Nanobody design against ribosomal protein bS18

The site on small ribosomal subunit protein bS18 from Desulfomicrobiaceae posed a problem of mixed chemistry. Its helices and loops carried charged, polar and hydrophobic groups, so a binder had to cover nonpolar surface without leaving buried polar atoms unpaired. All structures and outcomes here were computed rather than measured, so every verdict on binding is a prediction from a modeled interface.

Target sequence: MSQPKRKFTPRKKFCRFCDNPELPLNYKNPDVLADFITERGKIIASRVTGTCAKHQRALTREIKRARQMALLYYTATHSTDVLKKSKI

Starting nanobody: QVQLVESGGGLVQAGGSLRLSCAASGRTSGIMRLGWFRQAPGKEREFVAAISWISGRTYYADSVKGRFTISRDNAKNTVYLQMNSLKPEDTAVYYCAADPNGTSSRNFYTNMNYWGQGTQVTVSS

This is the structural model for those sequences.
């Protein structure tokens, strides 16, 4: 079973948060944060996402906060659903 | 600009299977999520399934969970919806949609910026 090659896009001008300042980059909005976490629950590297260094640091901080608030899972045992909601 | 083209719709008997394809073209490097929505006559468009382009995480509406499987082929910029155990209530126009911005909203419908033309799926009893 082969894994498809990852497209290399090293350009910082494609940072989604720079281009879209309205995106909620905070722990209270875990749906956005979840797209930057692998199915195993690990934070995806900035070279893959195109996130600039400033926003990558903020993203990491908000993901850590969301984990502490039980809004995101840490582990890959639930790889298809990393969102851990307040049972709403 | 992102362009989305659906294919694979058609007529099928209840209990049958279909596989829908959605090919994305244009400026696809910014896509966050792709998904499938459907609209039956006289009803509002509803979410069916989505996949995160980056993480590969999948999302399903409760009504299709266990019967439908969404997948992607990054080399072809294509998303697939495998529909098994089809029921007459699955009859609808199925739309592919893309969300280049990604949002925290649980209502995926309001966050999709690009839409395909739709493909008809008809499930007869």
């Amino acid at each position: 079973m082969s894994q498809p090659k990852r497209k290399f896009t090293p350009r910082k001008k494609f940072c989604r948060f720079c281009d879209n300042p309205e995106l909620p980059l905070n722990y209270k909005n875990p749906d956005v944060l979840a797209d930057f976490i692998t199915e195993r629950g690990k934070i995806i590297a900035s070279r893959v996402t195109g996130t600039c260094a400033k926003h990558q640091r903020a993203l990491t901080r908000e993901i850590k906060r969301a984990r502490q608030m039980a809004l995101l899972y840490y582990t890959a045992t639930h790889s298809t659903d990393v969102l851990k909601k307040s049972k709403i | 600009q992102v362009q989305l083209v659906e294919s694979g719709g058609g007529l099928v008997q209840a209990g049958g299977s279909l596989r829908l394809s959605c090919a994305a073209s244009g400026r696809t490097s910014g896509i966050m999520r792709l998904g499938w929505f459907r609209q039956a006559p006289g009803k509002e468009r509803e979410f069916v399934a989505a996949i995160s382009w980056i993480s590969g995480r999948t999302y399903y509406a409760d009504s299709v969970k266990g019967r439908f499987t969404i997948s992607r082929d990054n080399a072809k910029n294509t998303v697939y919806l495998q529909m098994n155990s089809l029921k007459p209530e699955d009859t609808a126009v199925y739309y592919c949609a893309a969300d280049p911005n990604g949002t925290s909203s649980r209502n995926f419908y309001t966050n999709m910026n690009y839409w395909g033309q739709g493909t008809q799926v008809t499930v007869s009893s």

Numbering runs sequentially along each chain and follows no antibody scheme. Residues belong to the binder unless marked as the target's. Each variant was compared with the baseline, the best design up to that point.

1. S29Y in CDR1, S55N in CDR2 and S105R in CDR3 together outperformed the starting nanobody in silico. The start had no reliable placement on the target, whereas this variant settled into one. Y29 lay against target F14, and N55 rested on target D35 while hydrogen bonding to the backbone of target A34, D35 and I37. R105 only grazed target N29. The new ring and amide looked like the useful additions, although no swap was isolated. All three entered the baseline.

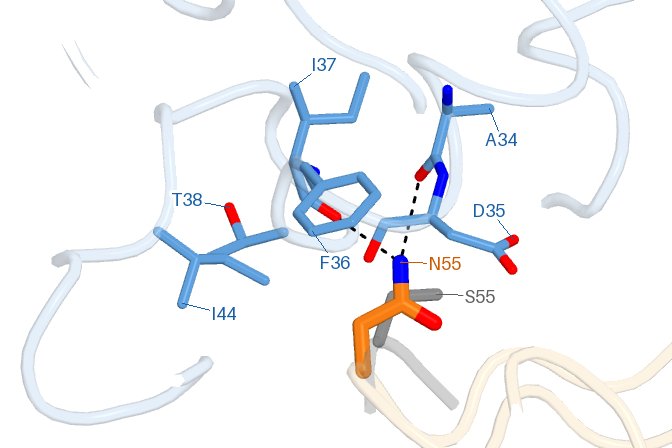
S55N near target A34, D35 and I37, with the old side chain in gray, the new one in orange and target residues in blue. The close-ups each come from a single predicted structure, whose polar contacts are dashed; only those that persist from model to model count as bonds in the text.

2. R33K in CDR1 underperformed in silico. R33 had formed salt bridges with target D31 and D35, and with lysine the binder could no longer be placed reliably. Since the charge was preserved, arginine's broad, forked guanidinium group may have helped hold this interface together. R33 stayed.

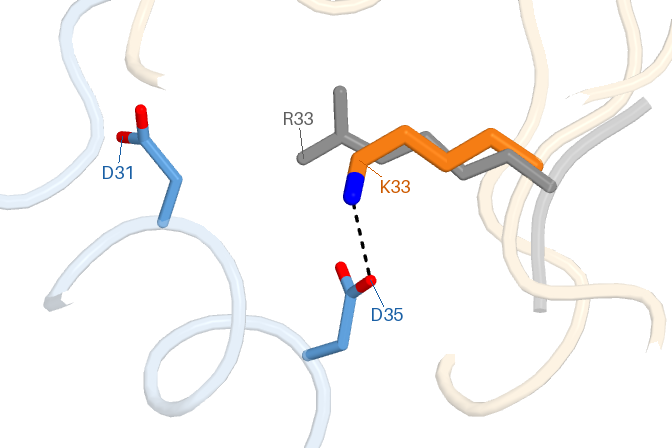
R33K beside target D31 and D35.

3. Y29F in CDR1 was predicted to be tolerated. Phenylalanine lay against target F14 as tyrosine had, which suggested that the hydroxyl added little in this baseline. With nothing gained, Y29 was kept.

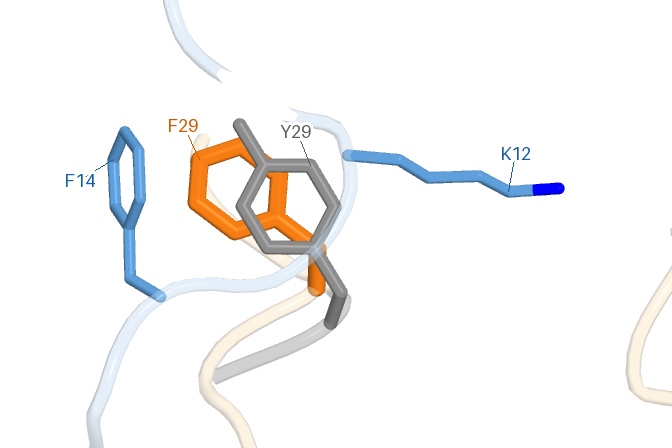
Y29F with target K12 and F14.

4. Y29L also left the prediction essentially unchanged. Leucine preserved the contact with target F14 and made a backbone hydrogen bond to target R16. An aliphatic side chain apparently covered this spot about as well as a ring did. The swap was not adopted.

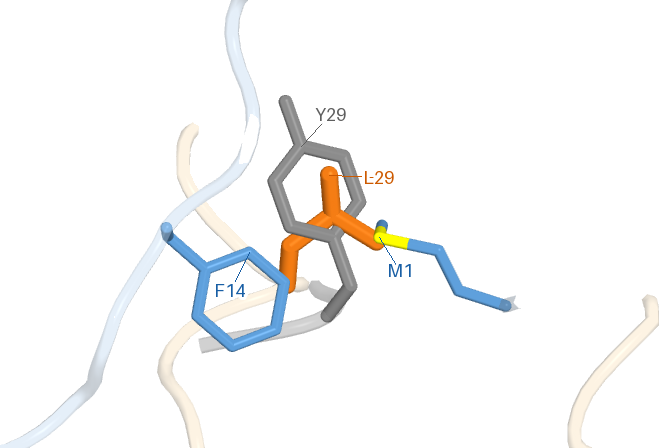
Y29L with target M1 and F14.

5. Combining N55V and R57T in CDR2 with F108Y in CDR3 was predicted to be severely damaging. In the baseline, N55 had hydrogen bonded to the target backbone, R57 had done likewise at target A34 and T38 while leaning on target V82, and F108 had covered target L23 and V32. The variant had no dependable binding geometry. Valine's side chain cannot hydrogen bond and threonine lacks arginine's reach, but the blame could not be divided among the swaps. All were discarded.

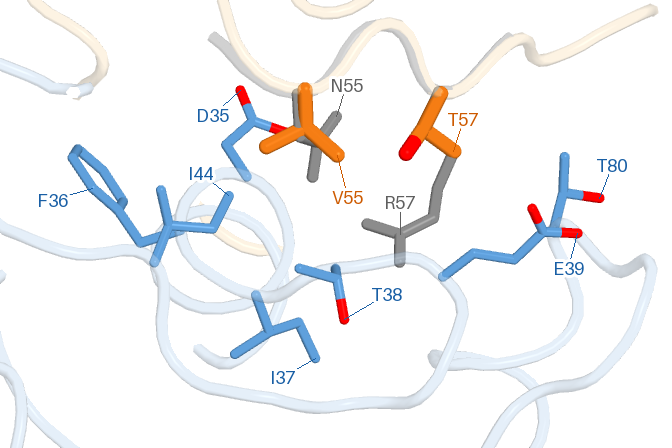
N55V and R57T, overlaid on the earlier design's pose, near target D35, I37 and T38.

6. With R57H in CDR2, the design matched the baseline in silico. Histidine stayed against target V82 but gave up the hydrogen bonds to the backbone of target A34 and T38. Elsewhere, R33 lost its salt bridge to target D31. These interactions therefore seemed dispensable here, though the baseline retained R57.

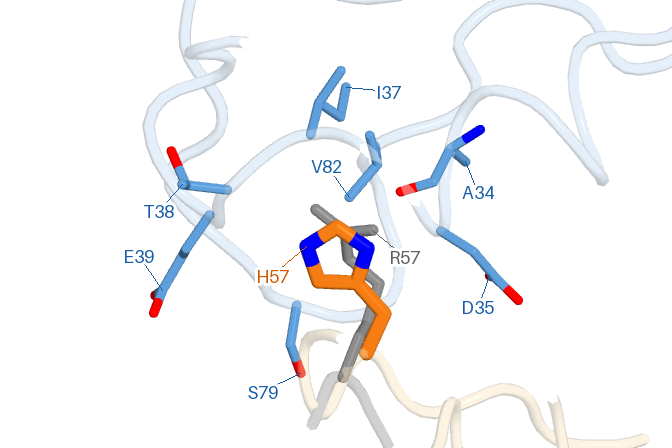
R57H near target A34, T38 and V82.

7. N55K in CDR2 underperformed by a wide margin in silico. Where asparagine had engaged the backbone of target A34, D35 and I37, lysine left the complex without a credible arrangement. A short amide can both donate and accept hydrogen bonds, and it probably fitted this stretch of main chain in a way that a long cation could not. That reading also agreed with the variant containing N55V. N55 was kept.

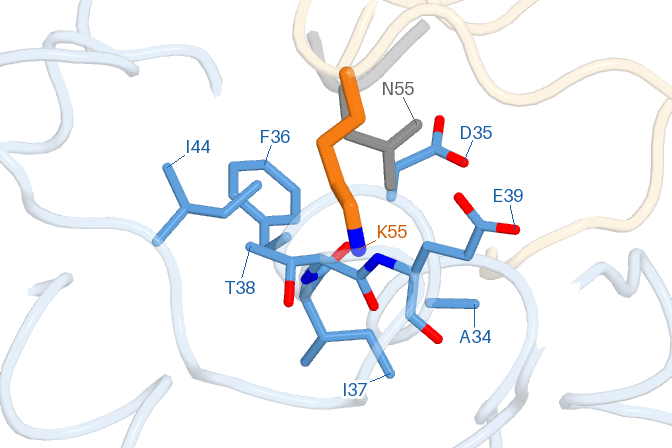
N55K, overlaid on the earlier design's pose, near target A34, D35 and I37.

8. G30N in CDR1, together with F108Y and Y109R in CDR3, was predicted to be neutral. G30 had only brushed target R16, while N30 made a backbone hydrogen bond to it and also hydrogen bonded to target D19. Residue 108 traded target L23 and V32 for target L83, and residue 109 left target D31 for a faint contact with target K84. Gains and losses may have canceled, or each may have been small. None of the swaps was carried forward.

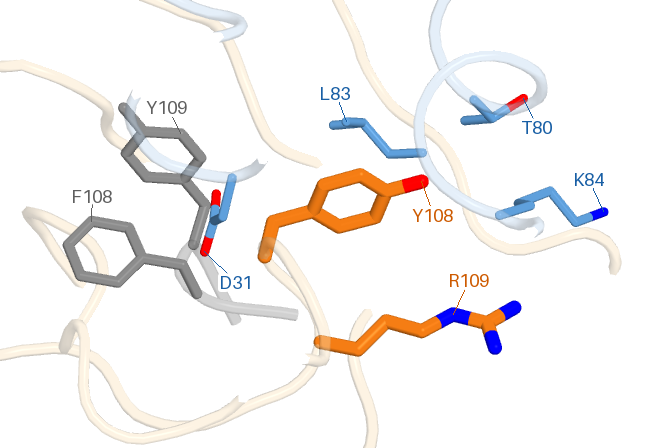
F108Y and Y109R near target D31, L83 and K84, with the old binder overlaid on the new pose.

9. G30L in CDR1 was predicted to be advantageous. Leucine rested against target R16, which glycine had scarcely reached, plausibly using the nonpolar stem of the arginine. Other contacts changed too: Y29 now touched and hydrogen bonded to target D19, and N101 hydrogen bonded to target N20, while R33 lost its salt bridge to target D31. The benefit may thus have come partly from better seating of the loops. L30 joined the baseline.

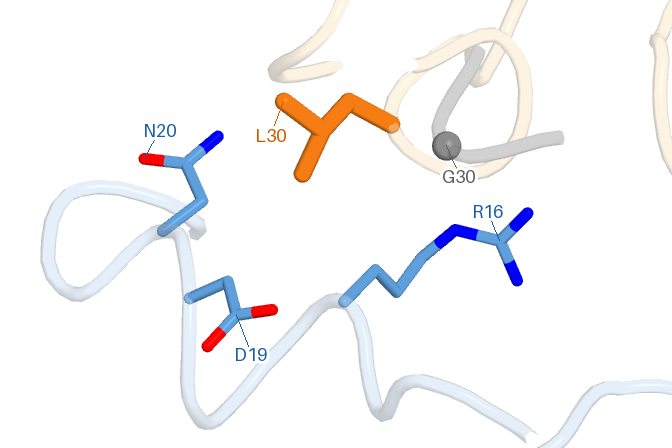
G30L with target R16, D19 and N20.

10. L34I in CDR1 outperformed the baseline in silico. Neither side chain made a lasting contact with the target, so the contacts did not explain the gain. A beta-branched residue might have altered how the loop was supported. I34 was carried forward.

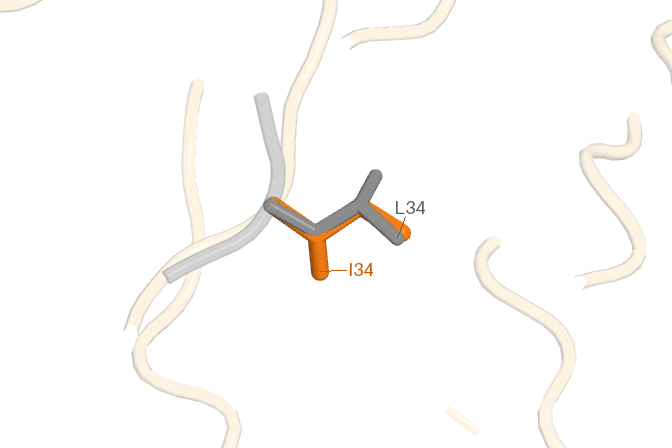
L34I, with no target residue close enough to be drawn.

11. A variant carrying Y29F in CDR1 plus G102D and F108Y in CDR3 underperformed sharply in silico. F29 kept the contact with target F14 and the backbone hydrogen bond to target R16, but lost tyrosine's packing against target R16 and D19 and its hydrogen bond to the latter. G102 had skimmed target D31 and V32, whereas D102 made no stable contact, and residue 108 made none before or after. The binder shifted, separating L30 from target R16, M32 from target V32 and N101 from target N20, although R57 gained a hydrogen bond to the backbone of target T38. The missing hydroxyl and a new carboxylate near target D31 were both plausible causes, which this variant could not distinguish. The baseline stood.

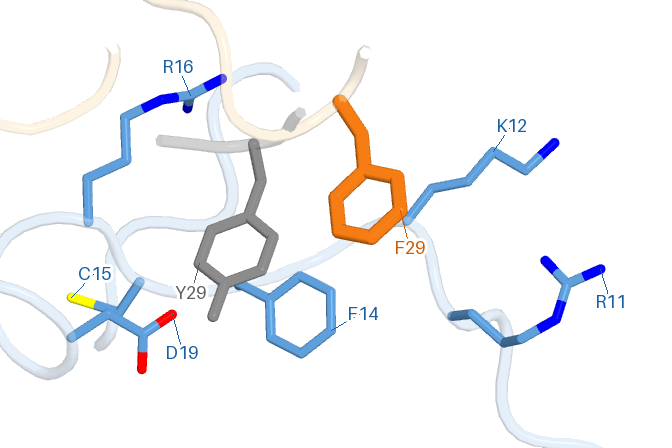
Y29F near target F14, R16 and D19.

12. N101K in CDR3 was predicted to be highly damaging. Asparagine had hydrogen bonded to target N20, and lysine found no steady partner. A compact, neutral amide probably suited the target's asparagine better than a long, charged chain did. N101 remained.

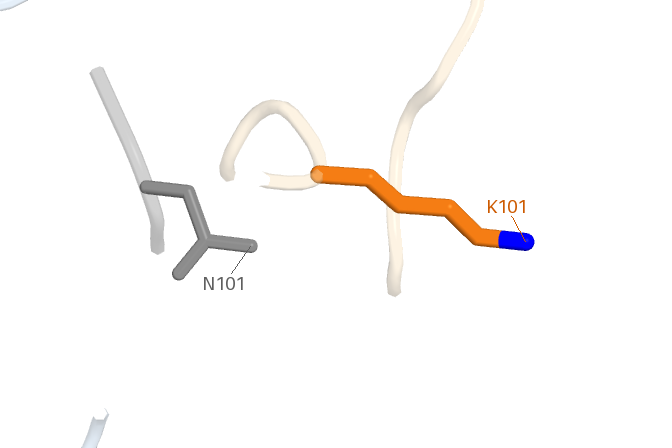
N101K, with the old binder overlaid on the new pose and no target residue close enough to be drawn.

13. S104N in CDR3 made no appreciable difference in silico. Serine and asparagine each touched target D31 only lightly, as might be expected at the rim of an interface. The baseline kept S104.

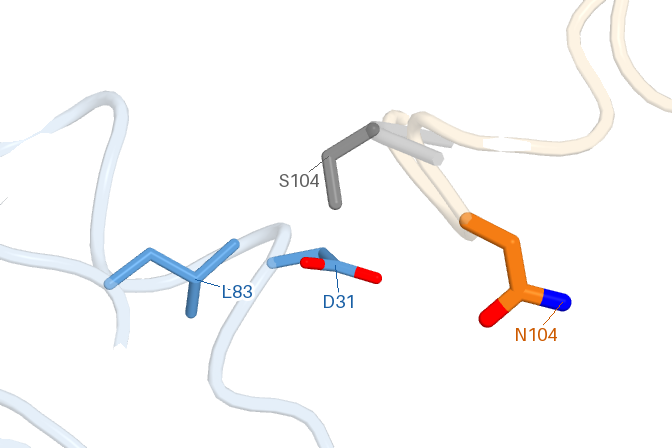
S104N near target D31 and L83.

14. R33K in CDR1, tried again on the current baseline, was predicted to be tolerated. Lysine preserved the salt bridge to target D35, though it lost arginine's packing against that residue and its hydrogen bond to the backbone of target D31. The contrast with variant 2 suggested that the contacts gained since then had made the complex less dependent on arginine. R33 was nevertheless retained.

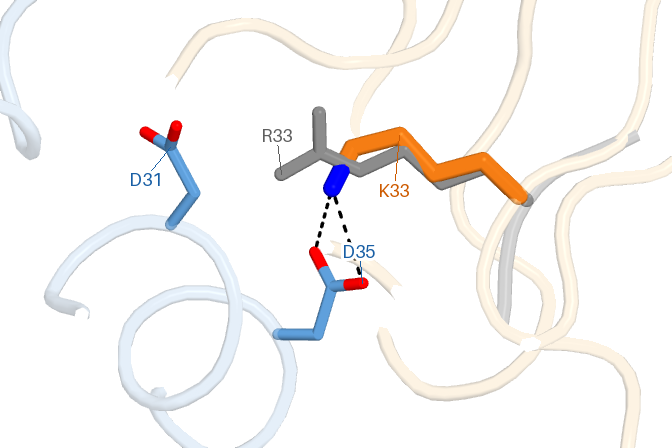
R33K with target D31 and D35.

15. P100V in CDR3 outperformed the baseline in silico. Proline had made only glancing contact with target N20 and L23, whereas V100 formed a backbone hydrogen bond to target N20. Replacing proline frees a backbone NH and relaxes the loop's geometry, and either effect could have allowed that bond. V100 was adopted.

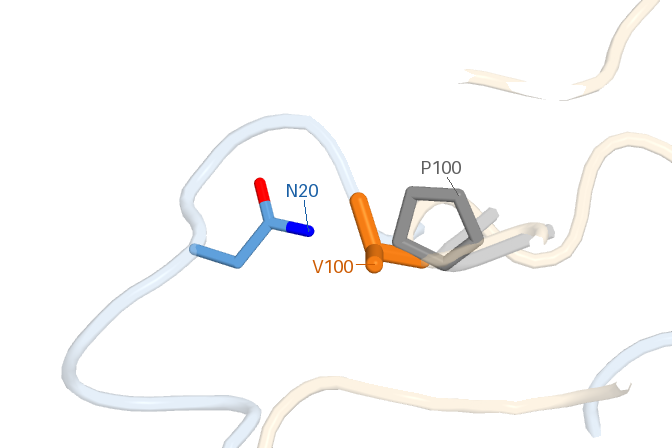
P100V beside target N20.

16. Y29F in CDR1, made alone on this baseline, was predicted to be strongly damaging. The contact with target F14 and the backbone hydrogen bond to target R16 survived, but the hydrogen bond to target D19 and the ring's packing against target R16 and D19 did not. As the binder shifted, R27 lost its salt bridge to target D19 and L30 came away from target R16 and D19, while R57 gained a hydrogen bond to the backbone of target T38. The hydroxyl, dispensable in variant 3, appeared to have become important once it had a partner. Its loss might also have sufficed to explain variant 11. Y29 stayed.

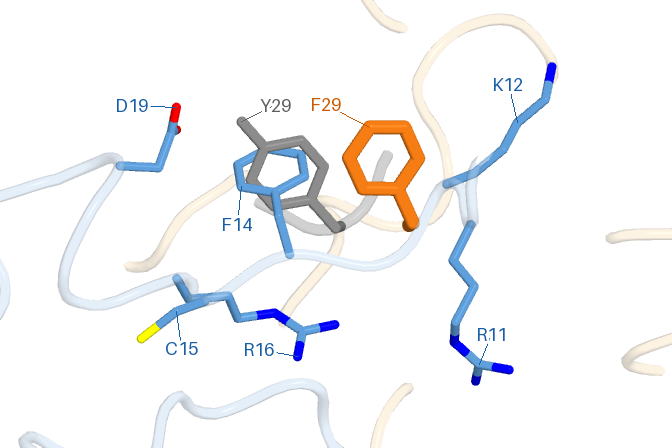
Y29F with target F14, R16 and D19.

The best design was variant 15, which carried S29Y, G30L, L34I, S55N, P100V and S105R. It far outperformed the start in silico, although confidence in its modeled interface was only moderate.

Final nanobody: QVQLVESGGGLVQAGGSLRLSCAASGRTYLIMRIGWFRQAPGKEREFVAAISWINGRTYYADSVKGRFTISRDNAKNTVYLQMNSLKPEDTAVYYCAADVNGTSRRNFYTNMNYWGQGTQVTVSS

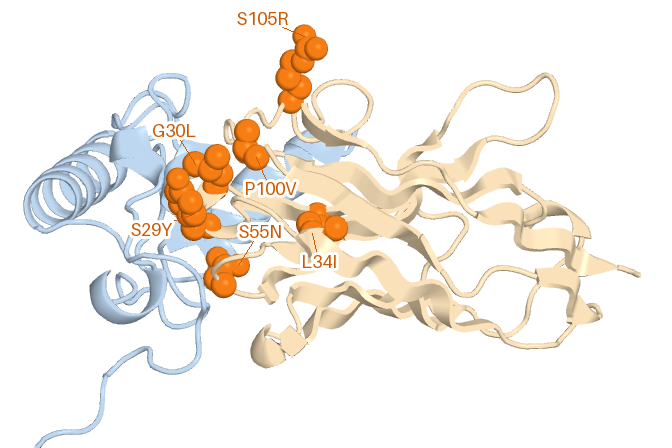
The whole final complex, with the target in pale blue, the binder in pale orange and side chains that differ from the start as orange spheres.

Against this target, the predictions favored hydrophobic cover combined with well-placed hydrogen bonds. In CDR1, that meant tyrosine at 29, with its ring on target F14 and its hydroxyl available to target D19, and leucine at 30 against target R16. A positive side chain at 33 paired with target D35, and arginine was the safer choice across baselines. In the other loops, the predictions favored short amides at 55, facing the backbone of target A34, D35 and I37, and at 101, facing target N20. Valine was preferred to proline at 100, and isoleucine to leucine at 34, the latter without a clear structural reason. M32 and I54 covered the surface around target F36, and R27 paired with target D19, but these positions were never varied.

The swaps to avoid, by the same predictions, were lysine at 55 or 101 and removal of the Y29 hydroxyl once it had engaged target D19. Tolerance at 29 and 33 depended on the surrounding interface, so even a conservative swap needed rechecking after the baseline changed.